The target is a VRR-NUC domain-containing protein from Candidatus Kaiserbacteria bacterium.

Target sequence: MHRAARRDKNEAEIIEALRRHGYSVDQVDSDGTPDLLVGFAGINLLMEVKSKSGKLTKPQVKWHEHWGGQKAIIRSVDEALNVAEGYFNA

Starting antibody Fv, numbered sequentially along each chain: VH: QVHLEESGGGLVKPGGSLRLSCVASGFTLSSYQMSWIRQAPGKGLEWLSYIGTHRNYTSNADSMKGRFTISRDNARSSLYLQVHSLRVEDTAVYYCARGLKGPRGALNALDHWGQGTLVTVSS VL: QSALTQPPSASGTPGQRVTISCSGSSSNIGGFFVHWYQQLPGTAPKLLIYSNNNRPSGVPDRFSGSRSGTSASLAISGLRSEDEADYYCAAYDSILSLGVFGTGTKVTVL

Here is the predicted structure of the unmutated complex.
């Protein structure tokens, strides 16, 4: 299942900025899961990318409710960088 | 030694404005995420705002939108909270606090706090 | 503003173990690490536990933290009279893009 045609322009900017700051970033292509897998210093963080006012869809809400790993919701480049810095100690 | 000292509190009438200041010493202010927290008398802690290290990214609580603005002046090692349109329910001790740097997953862990400055909003 | 839910109070006699729960959601505790603060009467809060279970220098090992799912817990073993304080959990919240505190728990030593 592919998500590429419907991805937010905001997501592309976030991916570029994270990679430029030295984070590993892959897009996750599964319905309801967060959009990005971000890695640094031997650990991972899933990031769900939303527009400034965007809300989680019902599938995303269900996924977030049962996921026991680390995850974040990100709405801007600056938020992504600040959350990554704080999470990864970069 | 890391030190944070708040000032600028006091008695003010409803609708008034204040500028709260936090002078930092013992560390480079621009390298740390910083926050403002308040505590109304006999009540719990409320996170008001933080300012990040990338492009001075700021985030504010919904209760403060349009009324409070966080900023910092790195040359003066000072953090500010500009407060407008004050209401009686804004009466609280206001703390500045430094974000812990270093340990994994420490986002918004506040490792140093000032003593607080009291704001009293009363007719 | 949303808050993490804590019991309003907890108590024990000296030497007992006291636990404080902290209940959140997928947007905060479910995705981010939990921190704990101790506030002694008349003082500013002090960081007690960071990143779920790490103690800053100077915090005794009788304080411990844990996180599971969307909840967290602080344990105080070997309760002492100086532990009488207010305790707050906190975590970053991705919906609010800001940290949130718990409602606070007053610990009383009987």
């Amino acid at each position: 299942m592919h998500r590429a045609a419907r991805r937010d322009k905001n997501e592309a900017e976030i991916i570029e900025a994270l990679r430029r700051h030295g984070y590993s970033v892959d897009q996750v292509d599964s319905d309801g899961t967060p959009d990005l897998l971000v890695g640094f210093a031997g650990i991972n963080l899933l990031m769900e990318v939303k527009s400034k006012s965007g809300k989680l869809t019902k599938p995303q809400v269900k996924w977030h409710e049962h996921w026991g790993g680390q995850k974040a919701i990100i709405r801007s480049v600056d938020e992504a960088l600040n959350v990554a810095e704080g999470y990864f100690n970069a | 030694q890391v030190h944070l000292e708040e000032s600028g509190g006091g008695l003010v009438k409803p609708g008034g404005s204040l500028r709260l200041s936090c002078v930092a010493s013992g560390f480079t202010l621009s390298s740390y995420q910083m926050s403002w927290i308040r505590q109304a008398p006999g009540k719990g802690l409320e996170w008001l705002s933080y300012i990040g290290t990338h492009r001075n990214y700021t985030s504010n609580a919904d209760s403060m939108k349009g009324r409070f603005t966080i900023s910092r002046d790195n040359a003066r090692s000072s953090l500010y909270l500009q407060v407008h349109s004050l209401r009686v329910e804004d009466t609280a001790v206001y703390y500045c606090a430094r974000g812990l740097k270093g340990p994994r997953g420490a986002l918004n862990a506040l490792d140093h706090w000032g003593q607080g400055t009291l704001v009293t909003v009363s007719s | 503003q949303s808050a993490l839910t804590q019991p309003p109070s907890a108590s024990g006699t000296p030497g007992q173990r006291v636990t404080i729960s902290c209940s959140g959601s997928s947007s905060n505790i479910g995705g981010f690490f939990v921190h704990w603060y101790q506030q002694l009467p008349g003082t500013a809060p002090k960081l007690l536990i960071y990143s779920n279970n790490n103690r800053p220098s100077g915090v005794p090992d009788r304080f411990s933290g844990s996180r599971s799912g969307t909840s967290a817990s602080l344990a105080i073993s070997g309760l002492r009279s100086e532990d009488e304080a207010d305790y707050y959990c906190a975590a970053y919240d991705s919906i609010l893009s800001l940290g949130v505190f718990g409602t606070g728990t007053k610990v009383t030593v009987l």

Every structure and change in binding described here is predicted, not measured.

Q: Is the VH Y57N/VL S26L/VL S94F design predicted to bind more tightly or more loosely than the starting antibody?

A: More loosely. VH Y57 in CDR-H2 originally lies against target D78, E79 and N82, VL S94 in CDR-L3 hydrogen-bonds to the backbone of target I73, and VL S26 is peripheral. The variant has no reliable structure, and no single substitution can be blamed.

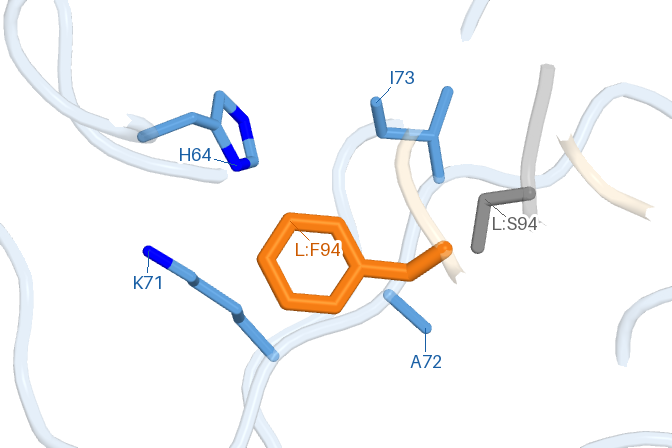
VL S94F beside target H64, K71, A72 and I73, with the old side chain gray, the new orange and the target blue. Only one of the repeated predictions is pictured each time, with dashes for its possible hydrogen bonds; the text goes by what most predictions agree on, which may be fewer bonds.

Q: Is VH T53V/VL S26N/VL S97K likely to make the binder stickier?

A: No, likely less sticky. VL S26 only grazes the target, but VH T53 and VL S97 hydrogen-bond to target E85 and E79 respectively. Losing their hydroxyls may be the cost, though the new contacts are uncertain.

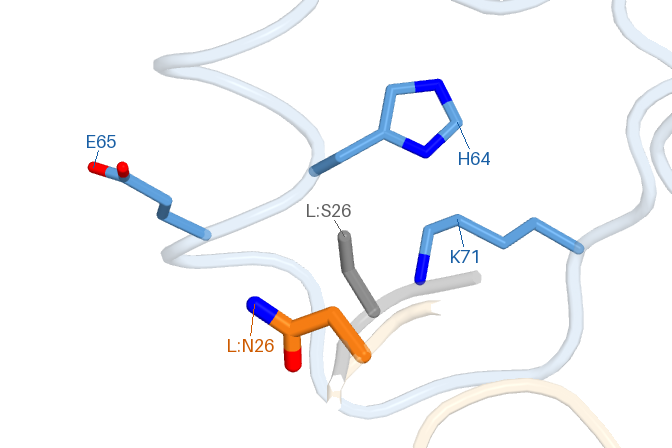
VL S26N near target H64, E65 and K71.

Q: What consequence does VH Y50P/VH A106L/VL S97A have for binding?

A: Predicted binding weakens. Beforehand, VH Y50 skims target N82, VH A106 bonds backbone to backbone with target G86, and VL S97 bonds to target E79. Alanine lacks serine's hydroxyl, proline might distort CDR-H2 and leucine might crowd the target, but no dependable model separates these possibilities.

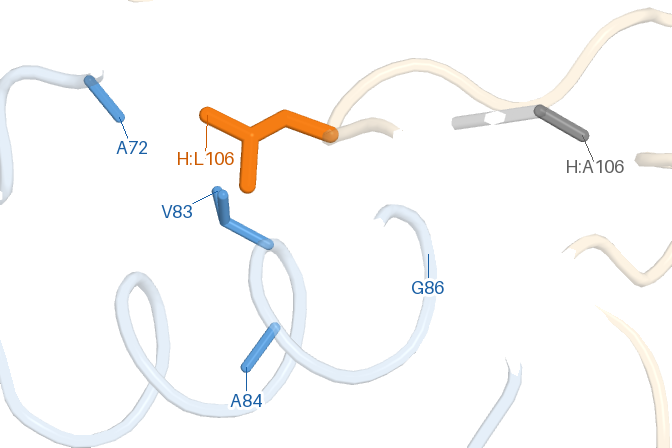
VH A106L, laid onto the earlier pose, near target A72, V83, A84 and G86.

Q: Is the VH H54M design expected to bind more tightly or more loosely than the running best?

A: More tightly, and it becomes the running best. Histidine at this CDR-H2 position rests on target L81 and N82 and hydrogen-bonds to target E85. Methionine gives up that bond but packs against the same residues and reaches target H21, suggesting that a flexible, nonpolar chain fits this helical surface better.

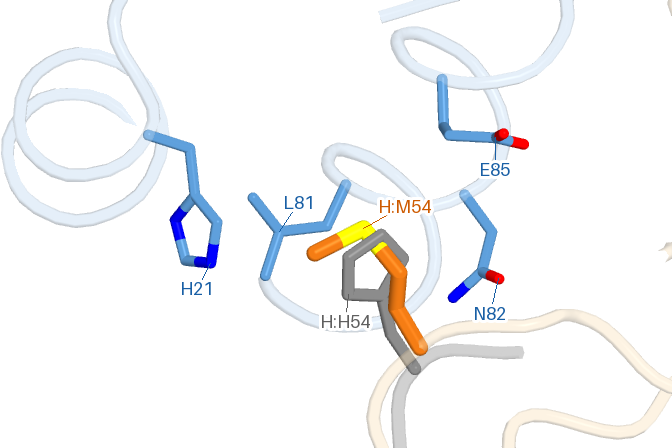
VH H54M with target H21, L81, N82 and E85.

Q: Is VL S94E likely to make the binder stickier?

A: No, likely far less sticky. Serine nestles against the target strand at A72 and I73, bonding to the backbone of the latter. Glutamate is probably too large and too charged for that spot, although the variant cannot be placed with confidence.

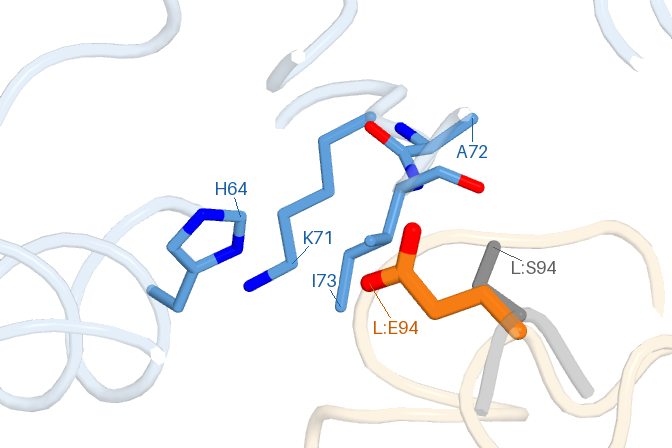
VL S94E, laid onto the earlier pose, near target K71, A72 and I73.

Q: What does VL F32L do to binding?

A: Predicted binding strengthens, and the substitution is kept. In CDR-L1, phenylalanine contacts target A72 and V83, whereas leucine settles against target Y87. A hydrogen bond from VL Y92 to target E79 also appears. The smaller hydrophobic side chain may let the loop seat more comfortably.

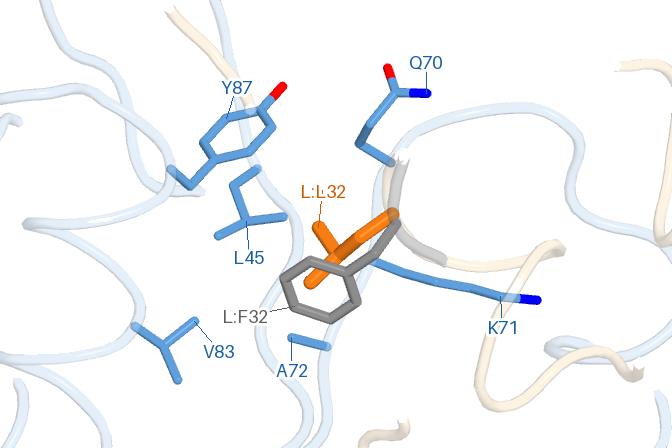
VL F32L among target Q70, A72, V83 and Y87.

Q: Is the VL S97N design predicted to bind more tightly or more loosely?

A: More loosely. Asparagine hydrogen-bonds to target R75 and E79 just as serine does. Elsewhere, VL Y92 loses its bond to target E79 while VH T53 gains one to target E85, so the contacts offer no clear explanation.

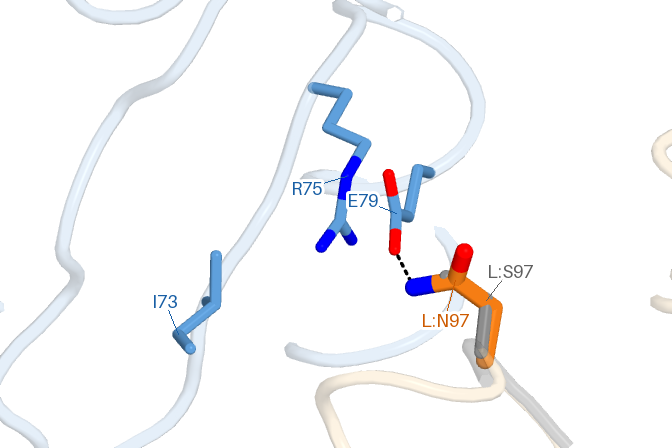
VL S97N beside target I73, R75 and E79.

Q: Is VH L100I/VH P103A/VL G31S likely to make the binder stickier?

A: Yes, likely stickier, and all three carry forward. In CDR-H3, VH L100 and P103 make little contact, but the backbones of VH I100 and A103 hydrogen-bond to target N89, and VH G102 adds a bond there. Replacing proline frees a backbone NH and may let the loop adjust. VL S31 retains glycine's backbone bond to target K71 and adds packing against it. The credit cannot be divided among them.

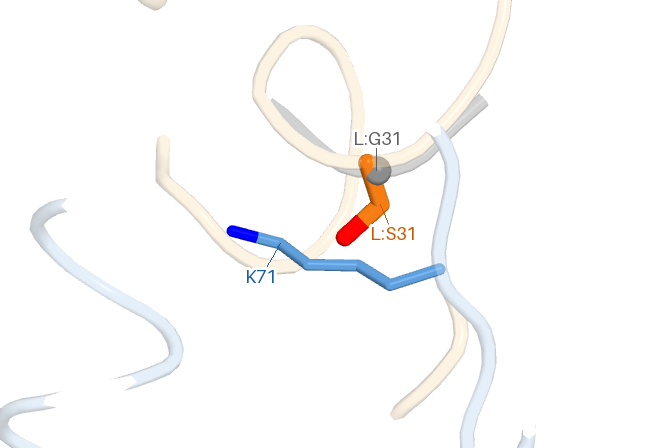
VL G31S beside target K71.

Q: What consequence does VH R104I/VH L107F/VL S94L have for binding?

A: Predicted binding becomes much weaker. VH I104 keeps arginine's contact with target I43 but loses target A41. VH F107 loses contact with target Y87 and the backbone bond to target G86. VL L94 still lies along the strand but cannot supply serine's bond to target I73. That loss fits the earlier results at VL 94, though this design does not isolate it.

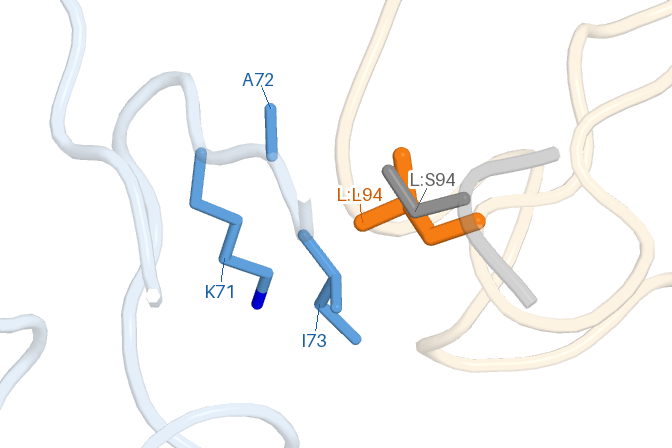
VL S94L against target K71, A72 and I73.

Q: Is the VL L32F design expected to bind more tightly or more loosely than the running best?

A: Far more loosely. Leucine now touches target Q70 and Y87, while the restored phenylalanine meets target A72 instead. VH I100 and G102 also lose their bonds to target N89, suggesting that this VL residue influences how CDR-H3 sits.

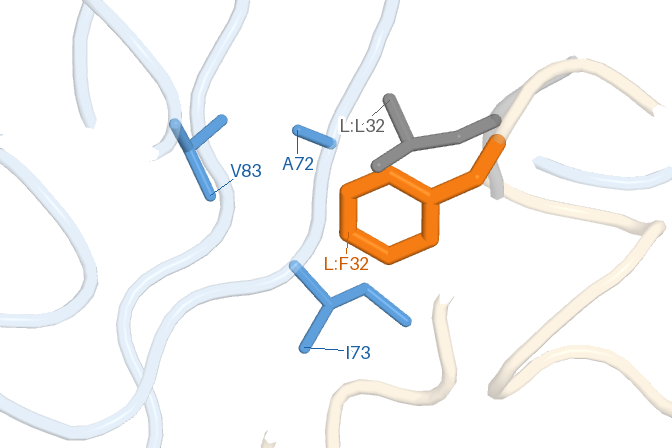
VL L32F, with the old binder laid onto the new pose, near target A72, I73 and V83.

Q: Is VH R104P likely to make the binder stickier?

A: No, likely about unchanged. Arginine bonds to the backbone of target A41 and lies against target A41 and I43, whereas proline only brushes the surface. Those contacts may be worth little, or proline's rigidity may offset their loss.

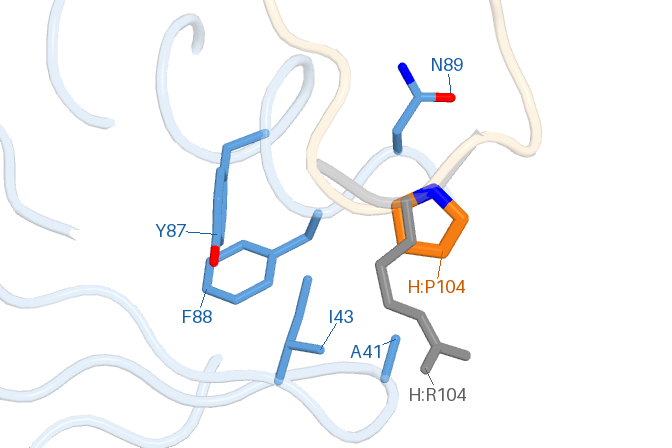
VH R104P near target A41, I43, Y87, F88 and N89.

Q: What effect does VH K101R have on binding?

A: Essentially none is predicted. Lysine only grazes target N89, and arginine does little more. Exchanging one long, positive side chain for another at the interface's edge apparently matters little.

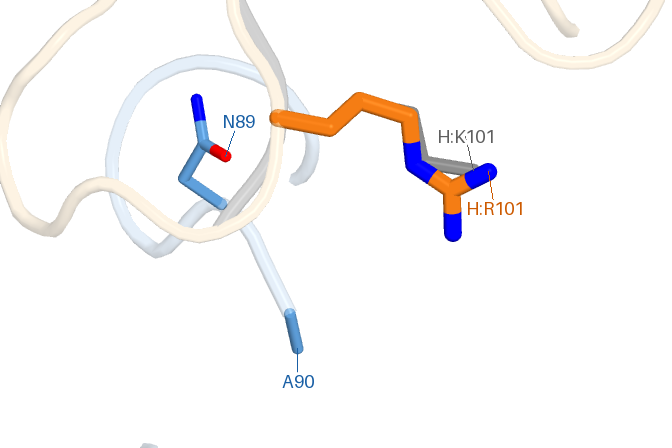
VH K101R near target N89 and A90.

Q: Is the VH L107F design predicted to bind more tightly or more loosely?

A: Neither; it is expected to bind about as well, and leucine stays. Both residues cover target V83 and G86 and bond to the latter's backbone. Phenylalanine loses target Y87, but VL F33 picks it up, perhaps compensating. This tolerance, with that at VH 104, casts more suspicion on VL S94L in the earlier triple substitution.

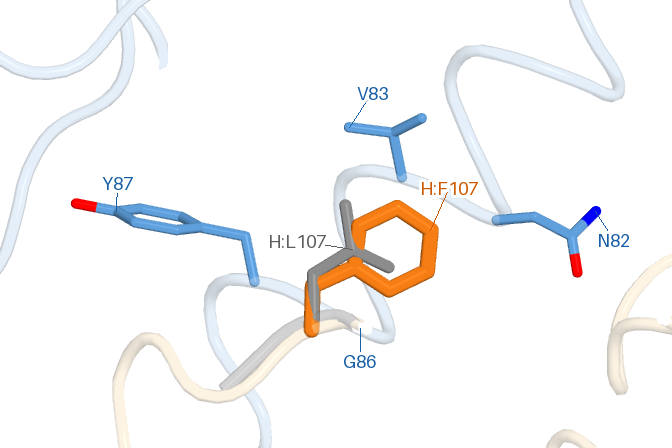
VH L107F with target N82, V83, G86 and Y87.

Q: Is VH I100H likely to make the binder stickier?

A: No, likely less sticky. Isoleucine's backbone bond to target N89 disappears, as do the bonds from VH G102 and A103 to that residue's backbone. The side chain at VH 100 may therefore act indirectly, by shaping the loop.

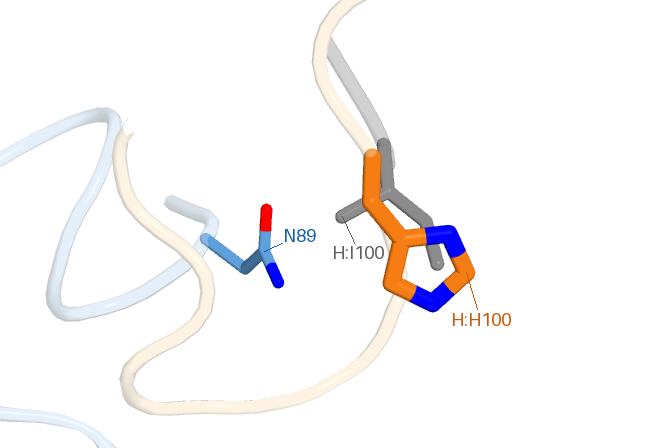
VH I100H near target N89.

Q: What consequence does VH Y50L have for binding?

A: Predicted binding is about unchanged, and tyrosine stays. Both side chains merely skim target N82. VH T53 and M54 lose contacts with that residue while VH Q33 gains a bond to it, which may roughly balance out.

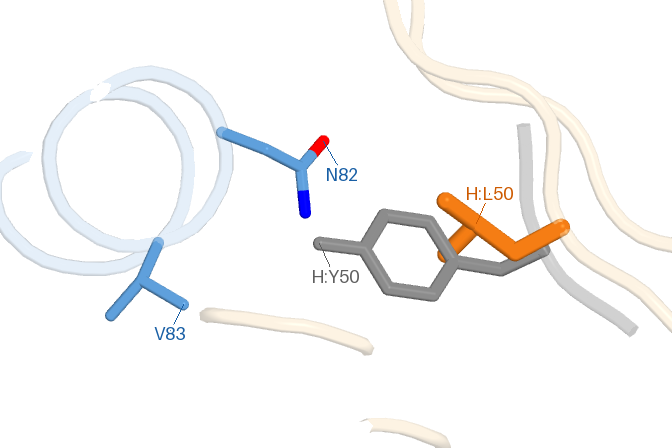
VH Y50L near target N82 and V83.

Q: Is the VH Q33K/VH R104L/VH G105M design expected to bind more tightly or more loosely?

A: Far more loosely. In CDR-H1, VH K33 replaces glutamine's hydrogen bond to target E85 with a salt bridge. VH L104 leaves target A41 and I43 for F88, and VH M105 keeps glycine's backbone bond to target Y87 while adding packing on target I43 and Y87. However, VH I100, G102 and A103 lose backbone bonds to target N89, which plausibly outweighs the gains. Which substitution is responsible is unresolved.

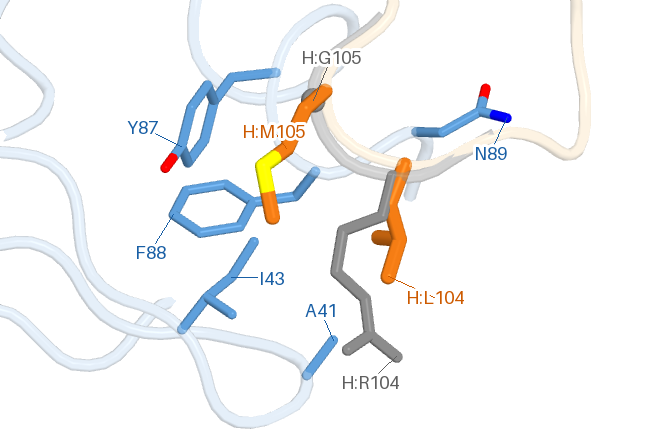
VH R104L/VH G105M with target A41, I43, Y87, F88 and N89.

The best design overall carries VH H54M/L100I/P103A and VL G31S/F32L, and is predicted to bind far better than the starting antibody.

Its sequence: VH: QVHLEESGGGLVKPGGSLRLSCVASGFTLSSYQMSWIRQAPGKGLEWLSYIGTMRNYTSNADSMKGRFTISRDNARSSLYLQVHSLRVEDTAVYYCARGIKGARGALNALDHWGQGTLVTVSS VL: QSALTQPPSASGTPGQRVTISCSGSSSNIGSLFVHWYQQLPGTAPKLLIYSNNNRPSGVPDRFSGSRSGTSASLAISGLRSEDEADYYCAAYDSILSLGVFGTGTKVTVL

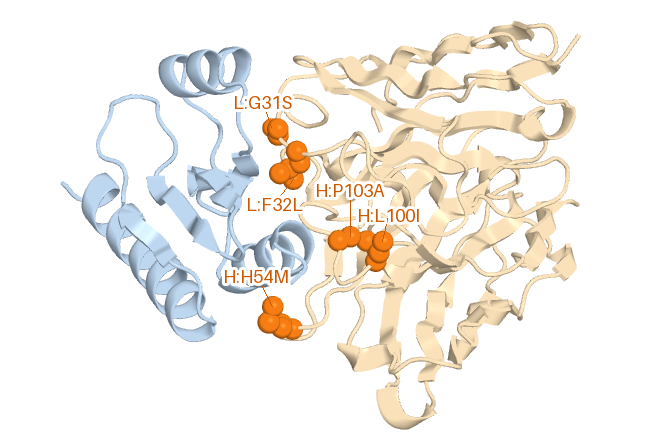
The final complex, with the target pale blue, the binder pale orange and the substituted side chains as orange spheres.

The predictions favor a binder that covers the target helix from D78 to Y87 while hydrogen-bonding to target N89 and the strand from K71 to I73. Along the helix, they favor flexible, nonpolar methionine at VH 54, leucine over phenylalanine at VL 32, and either of those two at VH 107. The acidic target residues D78, E79 and E85 meet polar VH Q33, T53, R55 and Y57, none tested alone, and VL S97, where serine fares better than asparagine.

At the strand, the predictions favor a small hydroxyl side chain at VL 94, and VL S31 sits against target K71. At target N89, they favor backbone bonds from a CDR-H3 carrying VH I100 and A103. VH 50, 101 and 104 each tolerate the single substitution tried. The changes to avoid appear to be bulk or charge at VL 94, histidine at VH 100, and anything that pulls CDR-H3 away from target N89, even when it adds contacts elsewhere.